Designing a minibinder against a Bilophila wadsworthia Mor family protein

The target is the Mor transcription activator family protein from Bilophila wadsworthia.

Target sequence: MSTYREESLPETLQDMSDRFGKPFVRHMIERFGGITLIIPAKSRKTRLARELCAFLGQDALSDFLHTYGGTRIYIPTLRRAKIRARDMNINAERDELARKGLSERALVARLATLHGLSERQVWRILKQPRTSDNREAAS

Starting binder: MSFSSHTKKDLKAFEEYLEEIKDDKEELRFFISFLESLLKEEEDPENIKKIKKRLKLAKEALSQ

The predicted pose of the binder on its target:
């Protein structure tokens, strides 16, 4: 038994990768992850079309609009999956550092440096509900 | 995505796009960061030249 999300890109994004290359799809995921894009049916002066032209050039944009124009394309949030994995690692690392005797202030500062985040972001991540935090969950 | 297909006409379109987004500093920073990551991996001198030109323009737009 397999899941589509764990083994491959969604079919539309795999097609996009085959036609326009993996760097382009990486751009789309990083720029638009979690958003459903409305693709204009023709070459138009929309913000999306101009942004895509900036990255693809005019000839490749024409091909893109020919292939996907008039459709709605959901761009998956691999960024959200990466963020969730990062946050889980931060919580596990926090528990490890606390067992070693670091104060909360010291471990937050170290985690921020290690993960390239602000201390405010680290505090926000550590305050989010986990499976053991019953205050946020209705059970 | 290959910068070898980008022509001088595409540079003009890129300049027009920068003018459109010049007041959106977060979008400008995103484009700059992405172009810098592409530059790190690019080995073709002509593509490097094209990326560096676009980086210069985007950084000038950010400083305004």
């Amino acid at each position: 038994m397999s899941t589509y999300r764990e083994e491959s890109l969604p079919e539309t994004l795999q097609d996009m990768s085959d036609r326009f290359g993996k760097p382009f799809v990486r751009h789309m995921i990083e720029r638009f992850g979690g958003i459903t894009l409305i693709i204009p049916a023709k070459s138009r002066k929309t913000r999306l079309a101009r942004e895509l032209c900036a990255f693809l050039g005019q000839d490749a944009l024409s091909d893109f609009l020919h292939t996907y124009g008039g459709t709605r394309i959901y761009i998956p949030t691999l960024r959200r999956a990466k963020i969730r994995a990062r946050d889980m690692n931060i919580n596990a690392e926090r528990d490890e550092l606390a067992r070693k005797g670091l104060s909360e202030r010291a471990l937050v500062a170290r985690l921020a440096t290690l993960h390239g985040l602000s201390e405010r972001q680290v505090w926000r991540i550590l305050k989010q509900p986990r499976t053991s935090d019953n205050r946020e969950a209705a059970s | 995505m290959s910068f070898s297909s980008h022509t001088k006409k595409d540079l003009k379109a890129f300049e027009e796009y920068l003018e459109e987004i010049k007041d959106d500093k977060e979008e400008l920073r995103f484009f700059i960061s992405f172009l810098e990551s592409l530059l790190k991996e690019e080995e073709d001198p002509e593509n490097i030249k094209k990326i560096k030109k676009r980086l210069k323009l985007a950084k000038e737009a950010l400083s305004q």

All structures here, and all judgments of whether binding rises, falls or holds, are computed rather than measured.

The first mutant of the binder has alanine in place of Asp10, arginine in place of Glu20 and tyrosine in place of Glu27. In the starting design, which serves as the parent, Asp10 hydrogen-bonds to the backbone of target Gln58, Glu20 pairs with target Arg50, and Glu27 with target Arg31 and Arg47. Once these mutations are made, the predicted interaction is undermined. No reliable pose emerges, plausibly because acids are withdrawn from an arginine-rich surface.

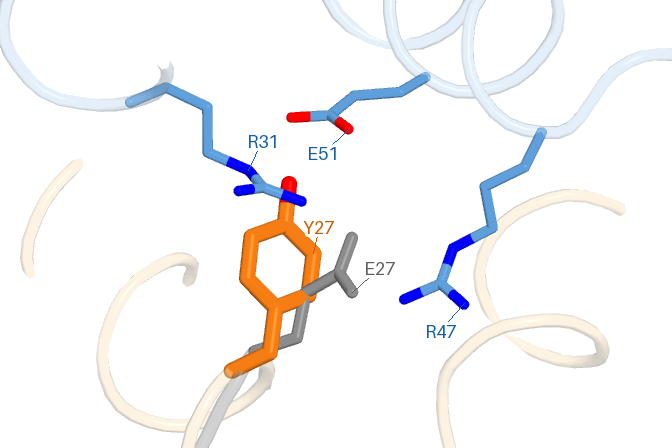
Tyrosine in place of Glu27, overlaid on the parent's pose by target Arg31, Arg47 and Glu51, with the old side chain gray, the new orange and the target blue. Here and below, any dashes link polar atoms that lie close in one sampled model; a bond that most other predictions lack is treated as absent in the text.

Consider tyrosine in place of Phe3 and threonine in place of Glu43, both loop positions without steady target contact. The pair is predicted to hurt binding. The complex becomes uncertain, which the parent's contacts do not explain.

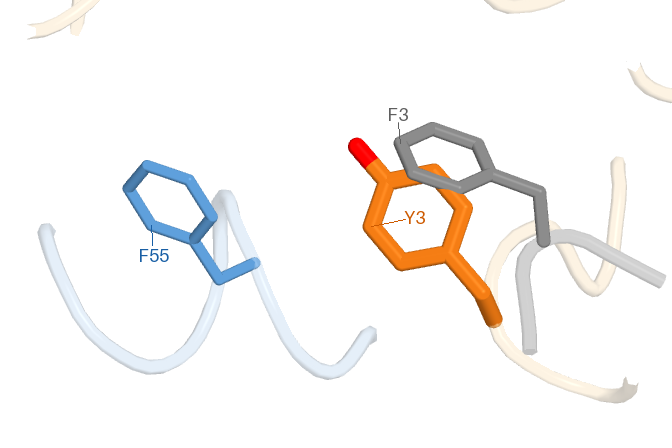
Tyrosine in place of Phe3, overlaid near target Phe55.

Tyrosine in place of Phe3 now comes with proline in place of Met1, which hydrogen-bonds backbone to backbone with target Phe20 and lies against target Phe24 and Phe55. Carrying both, the binder is expected to attach less firmly. Its placement is unresolved, and neither mutation can be singled out.

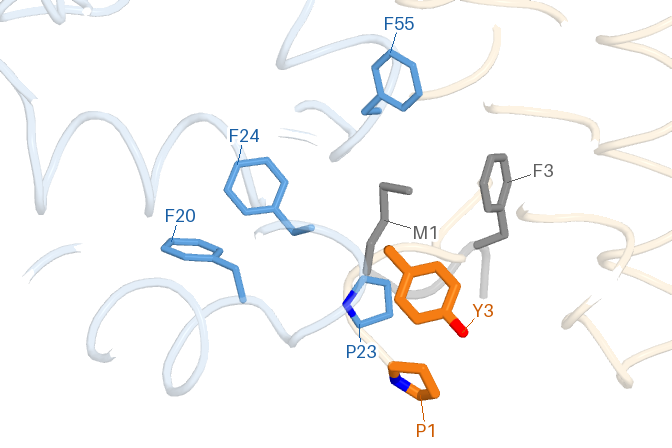
Proline in place of Met1 and tyrosine in place of Phe3, overlaid by target Phe20, Phe24 and Phe55.

Next, glutamine stands in place of Asp10, Ile21 and Phe30. Besides its hydrogen bond, Asp10 touches target Gly57; Ile21 rests on target Arg47, and Phe30 on target Glu30 and Arg31. The model suggests that this hinders recognition. It finds no dependable pose, perhaps because polar amides cover the carbon stems of those charged side chains poorly.

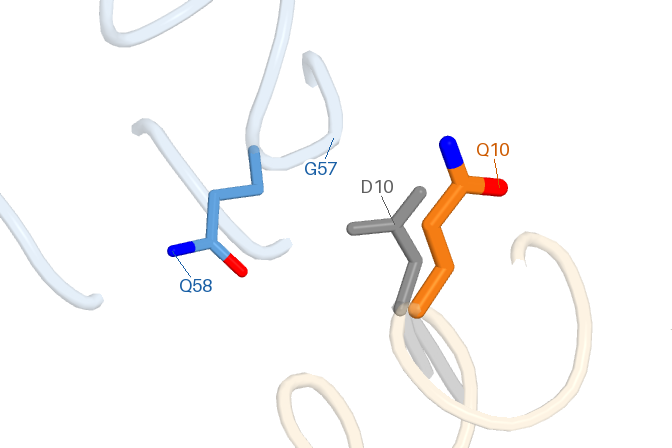
Glutamine in place of Asp10, overlaid by target Gly57 and Gln58.

Another mutant has threonine in place of Tyr17, which spans target Arg50, Glu51 and Ala54, and serine in place of Asp24, which forms a salt bridge with target Arg47. This form is predicted to grip less tightly. It has no settled position; threonine probably lacks the ring's reach, and serine lacks the charge.

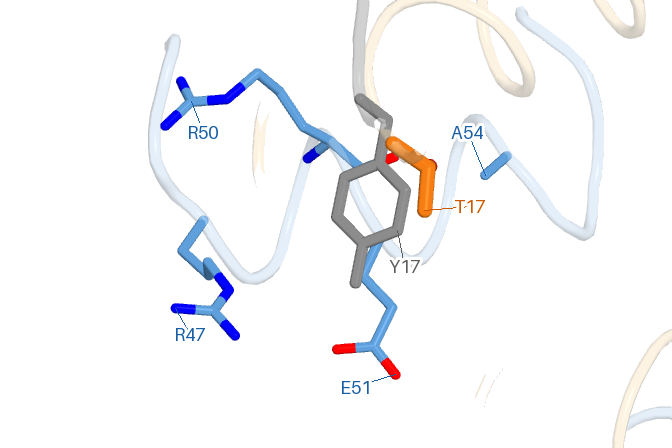
Threonine in place of Tyr17, overlaid by target Arg47, Arg50, Glu51 and Ala54.

Isoleucine in place of Tyr17 comes with aspartate in place of Phe30 and leucine in place of Phe34, whose ring meets target His27 and Phe55. In the model, this mutant engages the target less strongly than the parent. No clear complex forms. Losing so much aromatic surface, and putting an acid beside target Glu30, could each contribute.

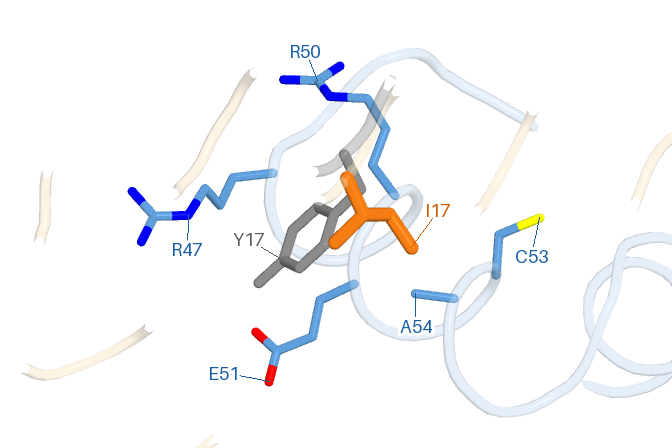
Isoleucine in place of Tyr17, overlaid by target Arg50, Glu51 and Ala54.

The next mutations are alanine in place of Lys9, which grazes target Gln58, tryptophan in place of Phe14, which covers target Ala54, and serine in place of Glu20, the partner of target Arg50. Once they are made, the computed interaction weakens. The pose is uncertain; the missing salt bridge or crowding by tryptophan may be responsible.

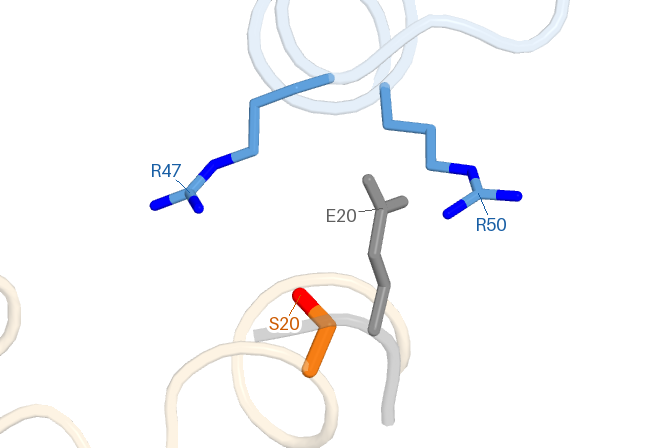
Serine in place of Glu20, with target Arg47 and Arg50.

Take arginine in place of Lys9, valine in place of Phe31 and leucine in place of Glu41. Phe31 leans on target Phe55, while Lys9 and Glu41 only brush target Gln58 and Arg26, respectively. The set is predicted to hurt binding. No trustworthy pose results, possibly because valine is short for reaching Phe55 and ill suited to a helix.

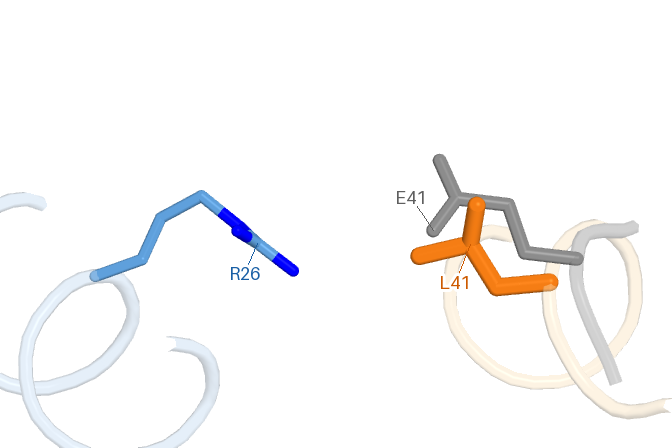
Leucine in place of Glu41, overlaid near target Arg26.

Histidine in place of Lys9 and aspartate in place of Glu41 alter the same glancing contacts, joined by proline in place of Phe34, the neighbor of target His27 and Phe55. Carrying these, the binder is expected to attach less firmly. Its position is undetermined; proline removes the ring and probably distorts the second helix.

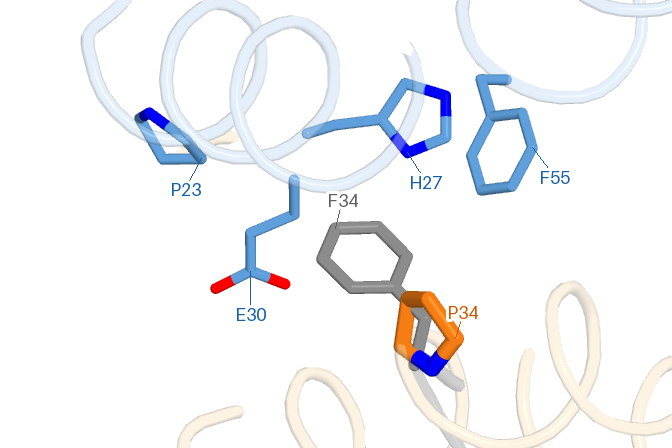
Proline in place of Phe34, overlaid by target Pro23, His27 and Phe55.

Proline in place of Met1 is now combined with leucine in place of Phe30 and methionine in place of Phe31. The old residues touch, in turn, the target's Phe20, Phe24 and Phe55, its Glu30 and Arg31, and its Phe55. The model suggests that this greatly enhances recognition, and the mutant becomes the parent. Pro1 sits against target Phe20 and Ala60, while Leu30 and Met31 keep their predecessors' partners. Binder Tyr17 gains a hydrogen bond to target Glu51, Phe34 reaches target Phe24, and Ser37 meets target Pro23. Slimmer hydrophobic side chains may let the second helix seat better, though no one mutation can take the credit.

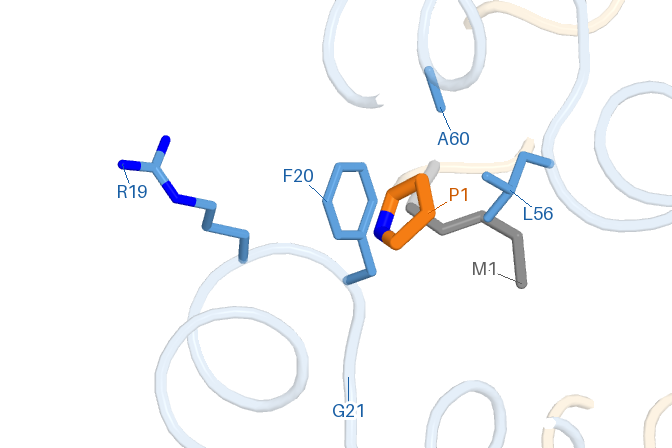
Proline in place of Met1, with the old binder overlaid, near target Phe20 and Ala60.

On this parent, tyrosine in place of Phe3, which has no lasting contact, accompanies lysine in place of Ser33, which just reaches target Glu30. This form is predicted to grip more tightly and is carried forward. Lys33 lies along target Glu30 and forms a salt bridge with it, while Tyr3 makes no steady contact. The charge pair is the likelier cause, but it is not tested alone.

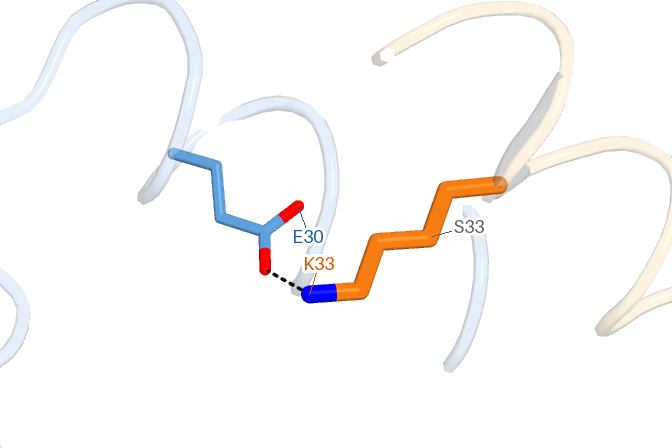
Lysine in place of Ser33, with target Glu30.

The following mutant has alanine in place of Leu38, which presses on target Pro23, and valine in place of Lys50, a third-helix residue without steady target contact. In the model, it engages the target far less strongly than the parent. Ala38 hardly reaches Pro23, binder Pro1 shifts from target Phe20 to Gly21, and binder His6 loses its hydrogen bond to the backbone of target Leu56. Thinner packing probably loosens the fit, although Val50 could affect the fold.

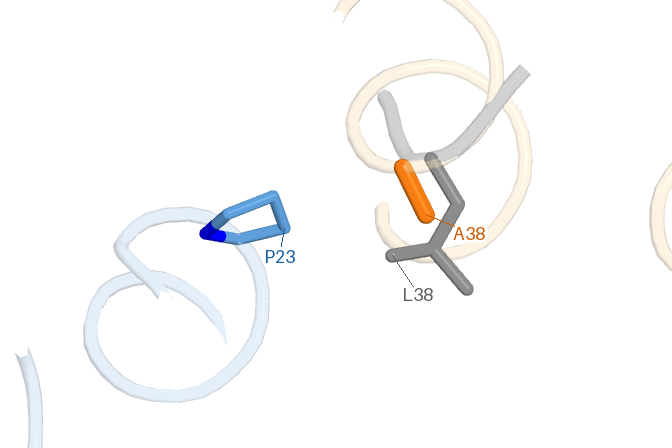
Alanine in place of Leu38, with target Pro23.

Tyrosine in place of Ser5, which skims target Asp59, is paired with lysine in place of Phe34, now nestled among target Pro23, Phe24 and Phe55. Once both are made, the predicted interaction is severely undermined. No credible pose remains, most likely because a charge lands in a hydrophobic patch.

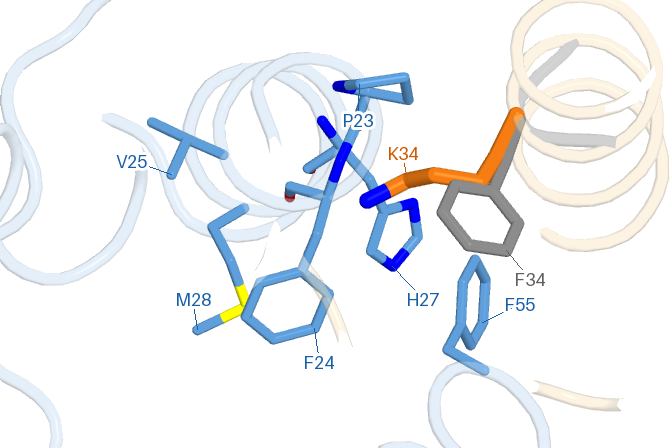
Lysine in place of Phe34, overlaid by target Pro23, Phe24 and Phe55.

Consider glutamate in place of Lys40, which has no regular target partner, and glutamine in place of Glu41, which now rests on target Pro23. Predicted binding is essentially unchanged, and the parent is kept. Gln41 holds the same contact and Glu40 gains none, so neither charge appears important.

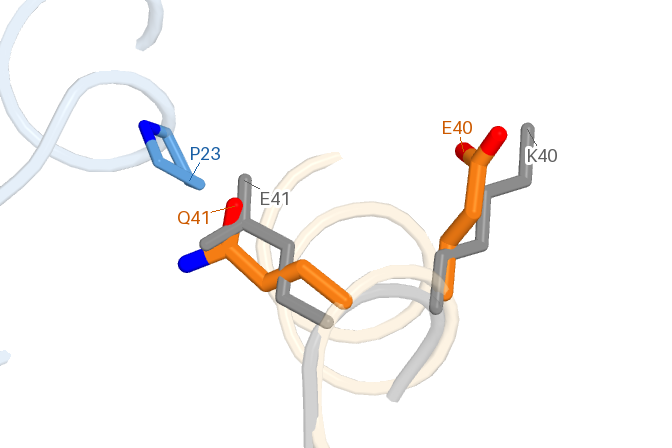
Glutamine in place of Glu41 and glutamate in place of Lys40, near target Pro23.

Proline in place of His6, the hydrogen-bond partner of target Leu56, comes with threonine in place of Glu43, which has no steady contact. Carrying them, the binder is expected to attach less firmly. Pro6 touches target Gly57 but cannot donate a hydrogen bond, and binder Pro1 leaves target Phe20. New contacts from binder Tyr3 to target Phe55 and Leu56, and from Tyr17 to target Arg47, apparently do not compensate.

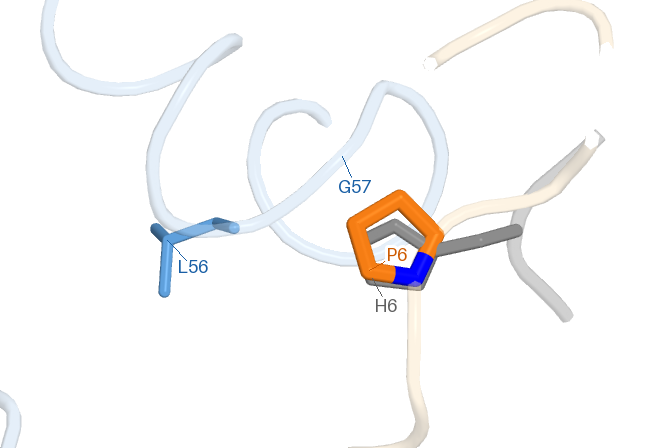
Proline in place of His6, with target Leu56 and Gly57.

Serine is then tried in place of both His6 and Lys33, the partners of target Leu56 and Glu30. The model suggests that this hinders recognition. The serines only graze target Asp59 and Glu30, binder Pro1 slips off target Phe20, and Phe14 off target Ala54. Serine seems too short to keep either the hydrogen bond or the salt bridge.

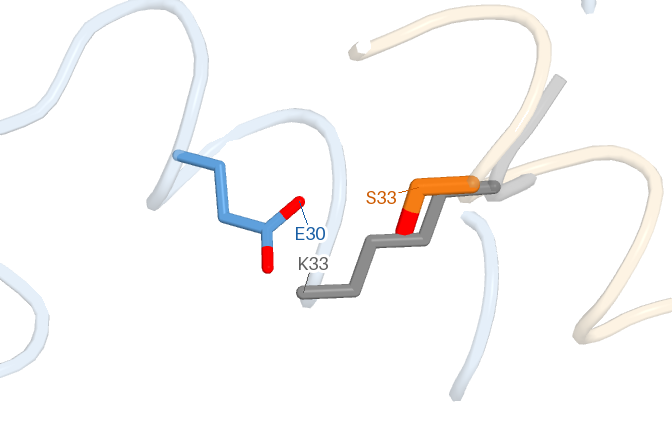
Serine in place of Lys33, with target Glu30.

Another mutant has isoleucine in place of Pro1, leucine in place of Asp10 and aspartate in place of Glu27. The old residues meet, in turn, the target's Phe20 and Ala60, its Gly57 and Gln58, and its Arg31 and Arg47. This form is predicted to grip far less tightly. It has no reliable pose; leucine's side chain cannot hydrogen-bond, and aspartate may be too short to bridge the arginines.

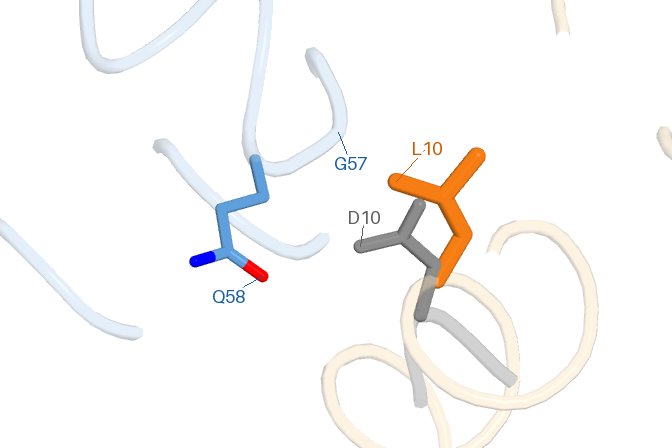
Leucine in place of Asp10, overlaid by target Gly57 and Gln58.

The best design carries Pro1, Tyr3, Leu30, Met31 and Lys33. Its interface is modelled with confidence, and its predicted binding is far better than that of the starting design.

Final binder: PSYSSHTKKDLKAFEEYLEEIKDDKEELRLMIKFLESLLKEEEDPENIKKIKKRLKLAKEALSQ

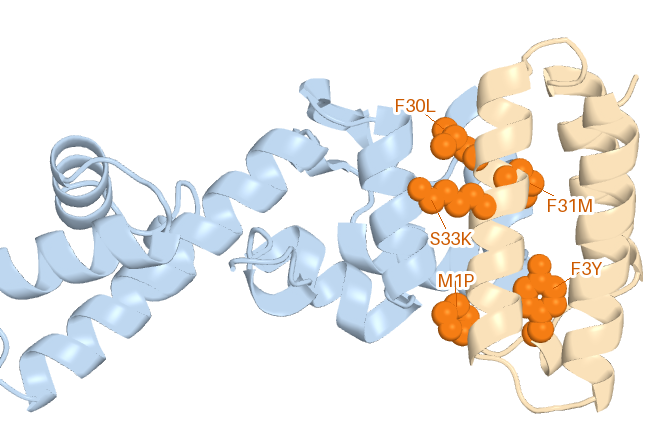
The final complex, with the target pale blue, the binder pale orange and side chains that differ from the start as orange spheres.

Since every mutant combines mutations, advice on single positions is inferred. The predictions favor hydrophobic cover for target Pro23, Phe24 and Phe55, supplied by binder Met31, Phe34 and Leu38, with Leu30 across target Glu30 and Arg31 and Pro1 by target Phe20. On the first helix, they favor the rings of Phe14 and Tyr17 over target Ala54. Around this core they favor matched charges, with glutamates at binder positions 20 and 27 facing target Arg31, Arg47 and Arg50, and lysine at 33 facing target Glu30. Binder His6 and Asp10 add hydrogen bonds to the target backbone at Leu56 and Gln58, while positions 40 and 41 tolerate glutamate and glutamine. The predictions argue against removing or shortening the glutamates at 20 and 27, giving up those hydrogen bonds, shrinking Tyr17 or Leu38, placing a polar residue at 30, or replacing Phe34, especially with a charged side chain.